# Mutating a nanobody against a bacterial OB-fold protein

The target was a bacterial Zn-ribbon domain-containing OB-fold protein.

Target sequence: MAKHDYDFSNLNPTATVLRKLDPIVIEKPRAPIHIHTYGGESPFFRGLTEGKLLATRCVNKKCKPAGKEGHVFLPPRVYCPDCLERTEWIDVTERARKTARIHTHITVAHPGAFNRVPIPCELISVEIEGVSTIIMSQLRGAKPEIGMPIEPVFETAHPTFTILDLAWVPRKA

Starting nanobody, numbered sequentially along the chain: QVQLVESGGGLVQAEGSLRLSCLVSGDFSEYADMGWYRQAPGKQREFVARIDPFGETDYADSVRGRFTISKDNSKKTLYLQMGSLQPEDTAVYYCRLNDDPLYWGQGTQVTVSS

Backbone model:
């Protein structure tokens, strides 16, 4: 019997190891890995290794944008969830340095299966002026308080190419 | 302040080529999307091409394979190489920098005669 469509002997049903690609994107076969870093956000993680906080903006004028700008998504969304058009990358590093504040917080006393952060650790949700969404990350060097001014810090010397390359500290005025 | 200045437009015959340039000046982030848009008479401005902070490109279907976007960060310049030009490509071409805030150039006219 001749093979008449695709040669499935070359398709491995296990995951593809992307180690030869730009290390920003990792595809793991087991969907059971809760890595909220997936979804084509390679520029976000590469940006962290270079000390940049990169978001995406909906630039479709027909989308119901707030004010003068379209919605800005952080974590980034490659496609706008409202209008389904492709978004564009925007550097919000300086905006975050000037305007980021703690929205909510929790102390994690017990590690999850993949928690690489020492416990106890302070998890925070971060709001940034003009950013439509909230990003979760870690606070270092202080007790968190709602509304606390904060600024991002980046692991650029020994980056992991994961969200662990981002943390937050109190903003010094 | 950030300014974008397009150049390289003009009149060209069908099947011809042009290279557009966009010089960016001022204090801007090189970590933002840059792109080209165009507006034909009586039509809405439309996406042509974009390049992400790390060099990955995307194109409108109507220009894929004929146009090439590139950038040179050392010269702060975005390029659009346009080949196999058709009369339907006639438009004002705008450079865009998706920085904070969003910046547009003033545009450069491309006219493709049959």
């Amino acid at each position: 019997m001749a093979k008449h469509d695709y040669d499935f002997s070359n398709l491995n049903p296990t995951a593809t190891v992307l180690r030869k690609l730009d290390p920003i994107v990792i595809e793991k076969p087991r969907a059971p890995i809760h890595i909220h870093t997936y979804g084509g956000e390679s520029p976000f993680f590469r940006g962290l290794t270079e000390g940049k906080l990169l978001a995406t903006r909906c630039v479709n004028k027909k989308c119901k944008p707030a004010g003068k700008e379209g919605h800005v998504f952080l974590p980034p969304r490659v496609y706008c969830p409202d209008c389904l058009e492709r978004t564009e990358w925007i550097d919000v590093t300086e905006r975050a340095r000037k305007t980021a504040r703690i929205h909510t917080h929790i102390t994690v006393a017990h590690p999850g299966a993949f928690n690489r952060v020492p416990i106890p650790c302070e998890l925070i949700s971060v709001e940034i002026e003009g950013v439509s969404t909230i990003i979760m990350s870690q606070l270092r060097g202080a007790k968190p308080e709602i509304g606390m001014p904060i600024e991002p810090v980046f692991e650029t010397a020994h980056p992991t190419f994961t969200i662990l390359d981002l943390a937050w500290v109190p903003r010094k005025a | 302040q950030v300014q974008l200045v397009e150049s390289g437009g003009g009149l060209v015959q069908a099947e011809g080529s042009l290279r557009l340039s966009c010089l960016v000046s001022g204090d801007f982030s090189e970590y933002a999307d840059m792109g080209w848009y165009r507006q034909a008479p009586g039509k809405q401005r439309e996406f042509v091409a974009r390049i992400d902070p790390f060099g990955e490109t995307d194109y409108a279907d109507s220009v894929r394979g004929r146009f090439t976007i590139s950038k040179d960060n050392s010269k702060k310049t975005l390029y659009l190489q346009m080949g196999s030009l058709q009369p339907e490509d006639t438009a004002v071409y705008y450079c865009r920098l998706n920085d904070d805030p969003l910046y547009w150039g003033q545009g450069t006219q491309v006219t493709v005669s049959s």

Every structure and binding outcome here was computed, and none was measured.

## CDR1 and CDR2

Making Y31D in this binder sent predicted binding sharply down. In the parent sequence, the CDR1 tyrosine hydrogen-bonded to the target's helical E50 and lay against E50, K52 and D91. The mutant could not be placed on the target with confidence. Aspartate probably suffered both from lacking the ring and from bringing a negative charge near acidic side chains.

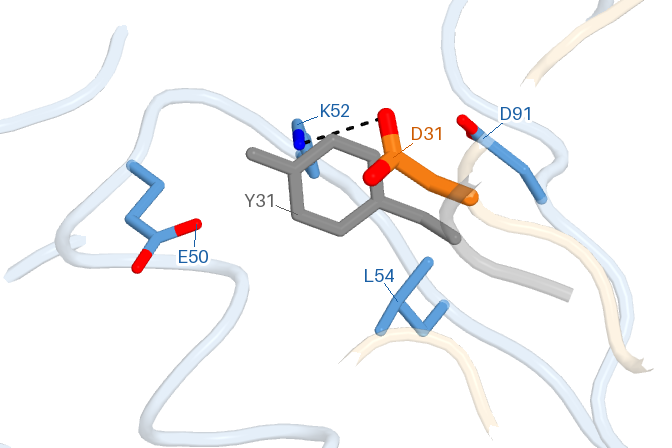
Y31D beside target E50, K52, L54 and D91, with the old side chain in gray, the new one in orange and target residues in blue. Here and below, any dashes link polar atoms that lie close in one sampled model; only those that persist from model to model count as bonds in the text.

Y31S: a far worse binder than the parent sequence, by prediction. Again no reliable bound structure emerged. Serine is neutral and has a hydroxyl of its own, which suggested that the tyrosine's reach and broad surface mattered, quite apart from charge.

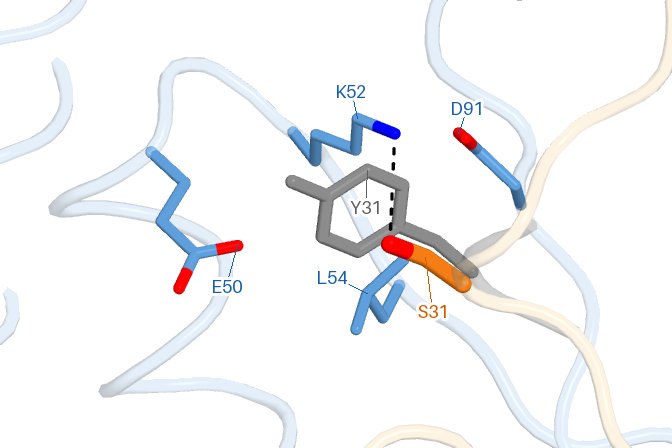
Y31S with target E50, K52, L54 and D91.

For this binder, combining S29D, Y31H, P53H and F54Y greatly hindered modelled binding. Besides changing Y31, this replaced CDR1's S29, which had hydrogen-bonded to target D91. In CDR2, P53 had rested on target W89, and F54 on target P43, R46 and L54. The mutant's position was uncertain, and no single mutation could be blamed.

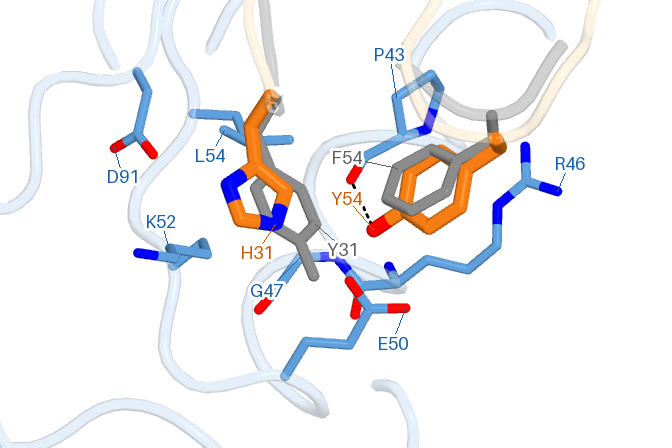
F54Y and Y31H among target P43, R46, G47, E50, K52, L54 and D91.

R50S made predicted binding weaker, so the starting design remained the parent sequence. The CDR2 arginine had formed a salt bridge with target E88 and leaned on target R86, despite their shared positive charge. Serine only grazed R86. Binder P53 and F54 picked up contacts with target L54 and G47, respectively, but these apparently did not make up for the lost charge pair and packing.

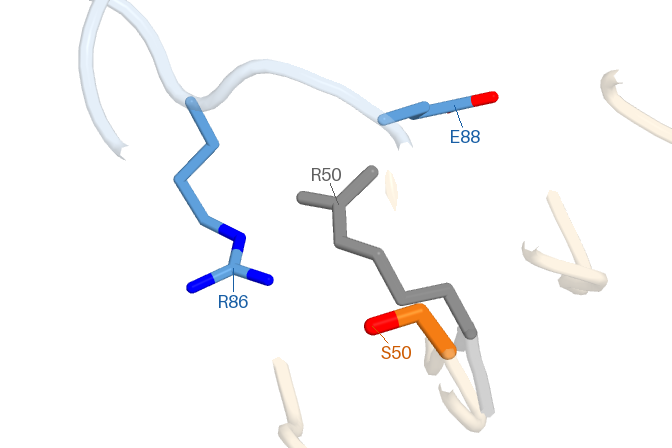
R50S next to target R86 and E88.

## Along the target's E88–D91 strand

The mutation was A32N, and the binder's predicted hold on the target was tighter. This CDR1 alanine had only brushed target W89 and I90, whereas asparagine hydrogen-bonded to the backbone of target D91. An amide is a natural partner for exposed backbone, which probably explained the gain. Other contacts shifted too: binder Y31 traded packing on target E50 for L54, and binder N98 lost its hydrogen bond to target R57. A32N joined the parent sequence.

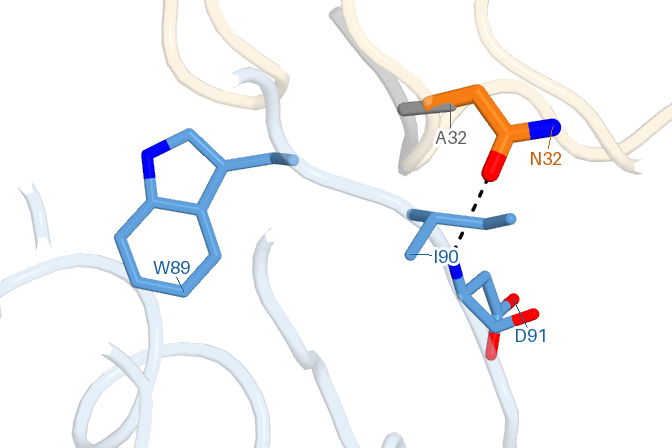
A32N alongside target W89, I90 and D91.

With D33S, E56G, P101R and L102W made together, predicted binding went up. Serine at CDR1 position 33 kept the hydrogen bonds to the backbone of target W89 while removing a negative charge beside target E88, a plausible benefit. CDR2 position 56 had no lasting contact before or after. In CDR3, R101 only skimmed target R57 and E69, and W102 lay against target V59 and K61, where leucine had met R57 and V59.

Elsewhere, binder D52 gained a salt bridge with target R86, while binder N98 lost its hydrogen bond to target W89. The credit could not be divided among the four mutations, and all were carried forward.

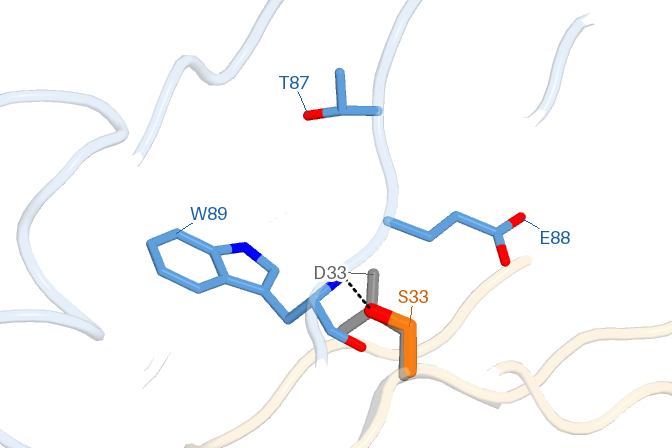
D33S with target T87, E88 and W89.

## Across the binding loops

Y31E, R50T, N98W and D99I: a much poorer predicted binder. The set removed both the Y31 ring and the arginine at position 50 that paired with target E88. In CDR3, it put a bulky tryptophan where N98 had fitted against target E88 and I90, and it replaced D99, whose backbone bonded to target R57. With no dependable model of the complex, these effects could not be separated.

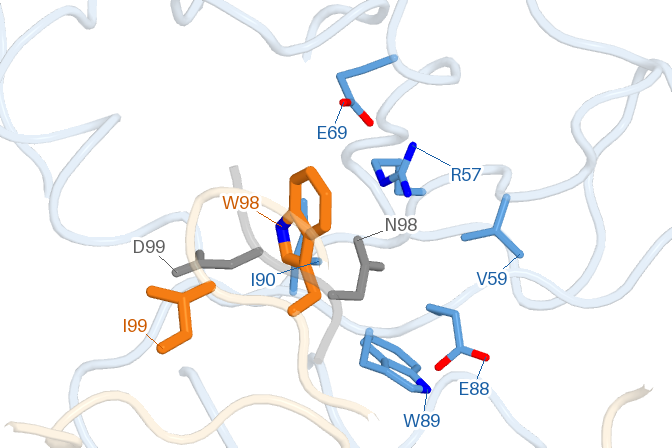
N98W and D99I near target R57, V59, E69, E88, W89 and I90.

For this binder, S29G, Y31H, D52Y and R101Y together hindered computed binding severely. G29 lost the hydrogen bond to target D91. H31 still sat against target K52, L54 and D91 but no longer bonded to E50. In CDR2, Y52 replaced the salt bridge to target R86 with a hydrogen bond and packing, while CDR3's Y101 settled against target R57. The added packing seemed a poor exchange for the polar contacts, though each mutation's share was unclear.

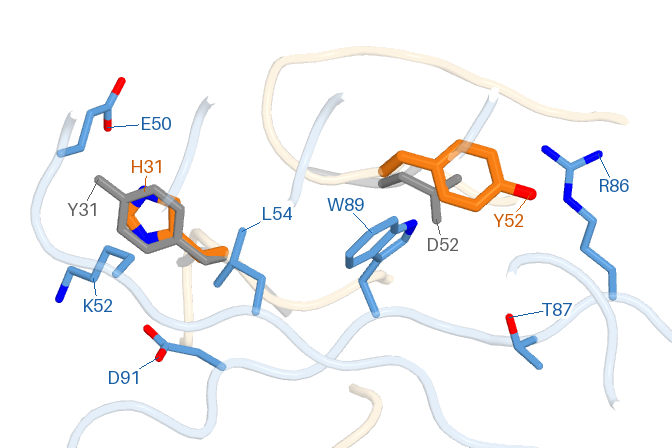
Y31H and D52Y with target E50, K52, L54, R86, T87, W89 and D91.

D99N made predicted binding about the same, and the parent sequence kept D99. Both versions of this CDR3 residue hydrogen-bonded to target R57 through the binder's backbone, so the side chain's charge appeared to contribute little.

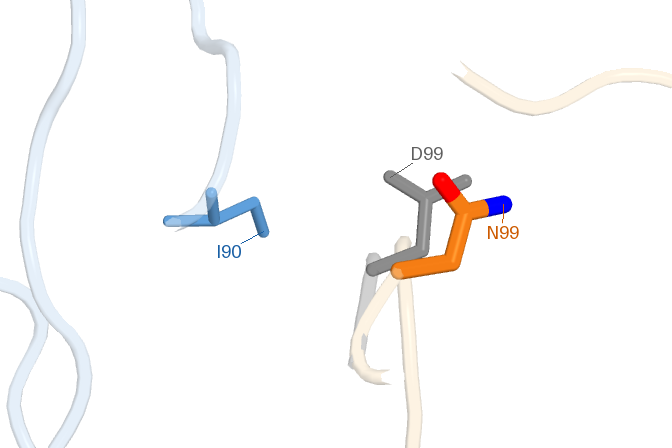
D99N with target I90.

The mutations were S33Y, P53L, F54M and R96G, and the modelled hold was far looser. Binder S33 had sat snugly against target E88 and W89, and binder P53 against target L54 and W89. Binder F54 had covered the target's helical P43, R46, G47 and E50, and CDR3's R96 had formed a salt bridge with target E88. Tyrosine may have crowded the strand, but the mutant had no trustworthy bound structure in which to check that.

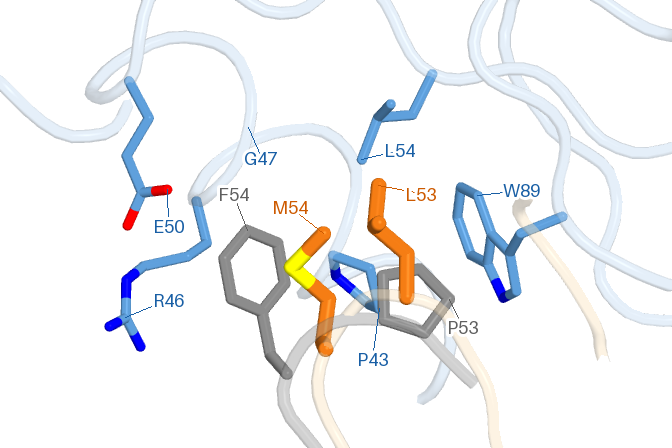
F54M and P53L, with the mutant laid onto the parent's pose, beside target P43, R46, G47, E50, L54 and W89.

## CDR1 near the target's E50 and D91

When S29G, Y31V, D99H and R101Y were made, expected binding fell steeply. The mutant lacked the CDR1 hydroxyls that had bonded to target D91 and E50, and its placement was unresolved. Those losses were plausible causes, but the accompanying CDR3 mutations near target R57 could not be ruled out.

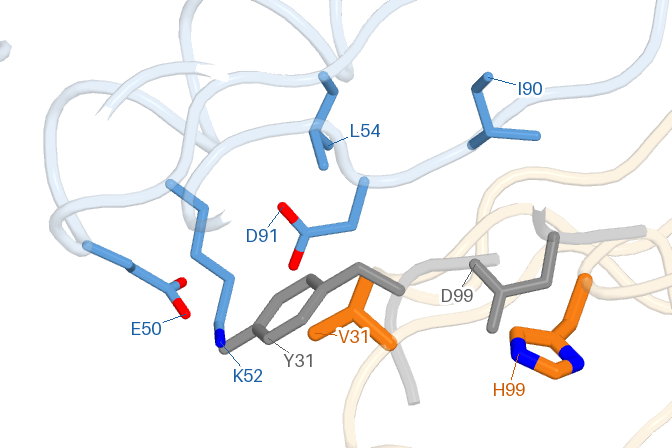
Y31V and D99H with target E50, K52, L54, I90 and D91.

S29D alone: a worse binder in the prediction. Aspartate still touched target D91, but it replaced serine's hydrogen bond with a meeting of negative charges. That repulsion probably outweighed gains elsewhere, including a salt bridge from binder D100 to target R95.

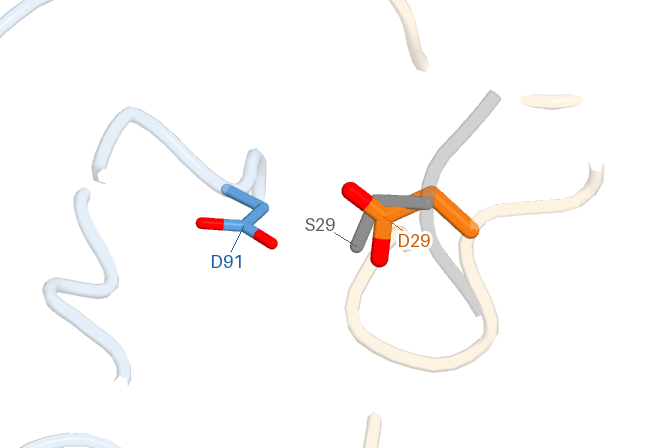
S29D beside target D91.

For this binder, Y31K hindered predicted binding. Lysine formed a salt bridge with target E50 and stayed against L54 and D91, but lost contact with target K52, itself positively charged. Even a complementary charge for E50 seemed less useful than a flat ring tipped with a hydroxyl. The parent sequence stayed as it was.

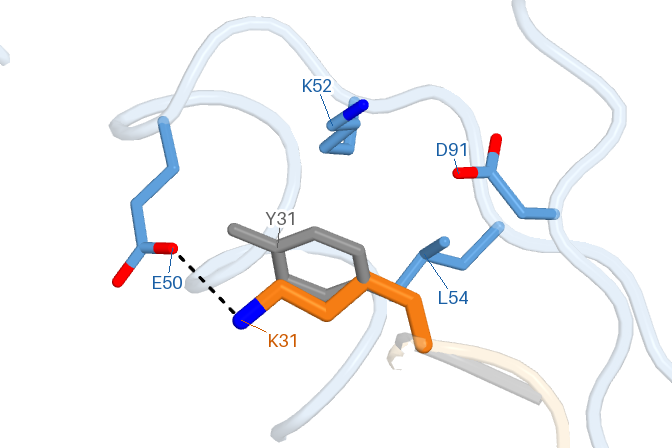
Y31K among target E50, K52, L54 and D91.

## Around the target's R86 and E88

R96G on its own made predicted binding stronger, and it entered the parent sequence. Glycine gave up the CDR3 salt bridge with target E88 and made no stable contact itself. However, binder W102 left target K61 and came to rest on E88, while binder N98 gained contact with target V59. Removing the long arginine may have let its neighbours fit better, though the contacts did not fully explain the gain. Its earlier appearance in a much weaker combination had been a poor guide to its individual effect.

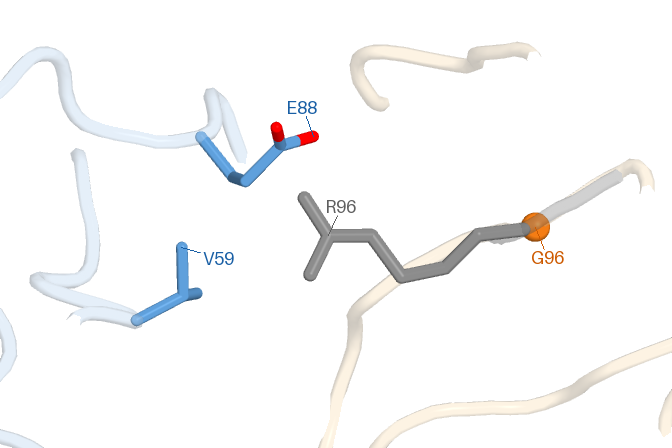
R96G near target V59 and E88.

The mutation was D52Y, and the computed hold was looser, so D52 stayed. Tyrosine kept this CDR2 position against target W89 but offered target R86 a hydrogen bond in place of a salt bridge. Although binder R50 no longer sat close to the like charge of R86, losing the aspartate's negative charge probably cost more.

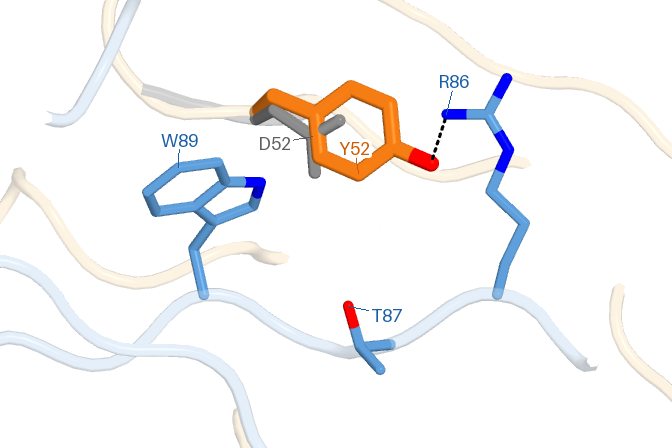
D52Y with target R86, T87 and W89.

## The whole interface

The best design carried A32N, D33S, E56G, R96G, P101R and L102W. It was predicted to bind far better than the starting nanobody, with a confidently modelled interface.

Final sequence: QVQLVESGGGLVQAEGSLRLSCLVSGDFSEYNSMGWYRQAPGKQREFVARIDPFGGTDYADSVRGRFTISKDNSKKTLYLQMGSLQPEDTAVYYCGLNDDRWYWGQGTQVTVSS

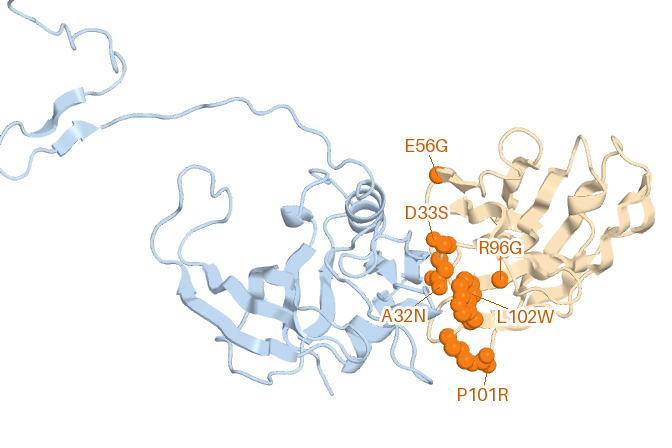
The final complex, with the target in pale blue, the binder in pale orange and side chains that differ from the start as orange spheres.

The predictions favored a binder that followed the target's E88–D91 strand with small, neutral, polar residues: S29 and N32 bonding to target D91, and S33 pairing with the backbone of target W89. Beside them, binder position 31 did best with tyrosine, which reached target E50 while covering K52 and L54. Binder P53 and F54 supplied nonpolar surface for target W89 and the nearby helix, though neither was mutated alone.

Charge was favored at particular places, with binder R50 pairing with target E88 and binder D52 with target R86. The binder's unchanged D58 also paired with R86, and its framework Y37 hydrogen-bonded to E88. In CDR3, the models preferred glycine to arginine at position 96, with N98 and W102 covering target V59 and E88.

The predictions argued against putting acidic side chains beside target D91, replacing binder Y31, or removing the charges of binder R50 and D52. They also cautioned against assuming that every salt bridge helps, since binder K31 and R96 each formed one and each lost out to a neutral residue.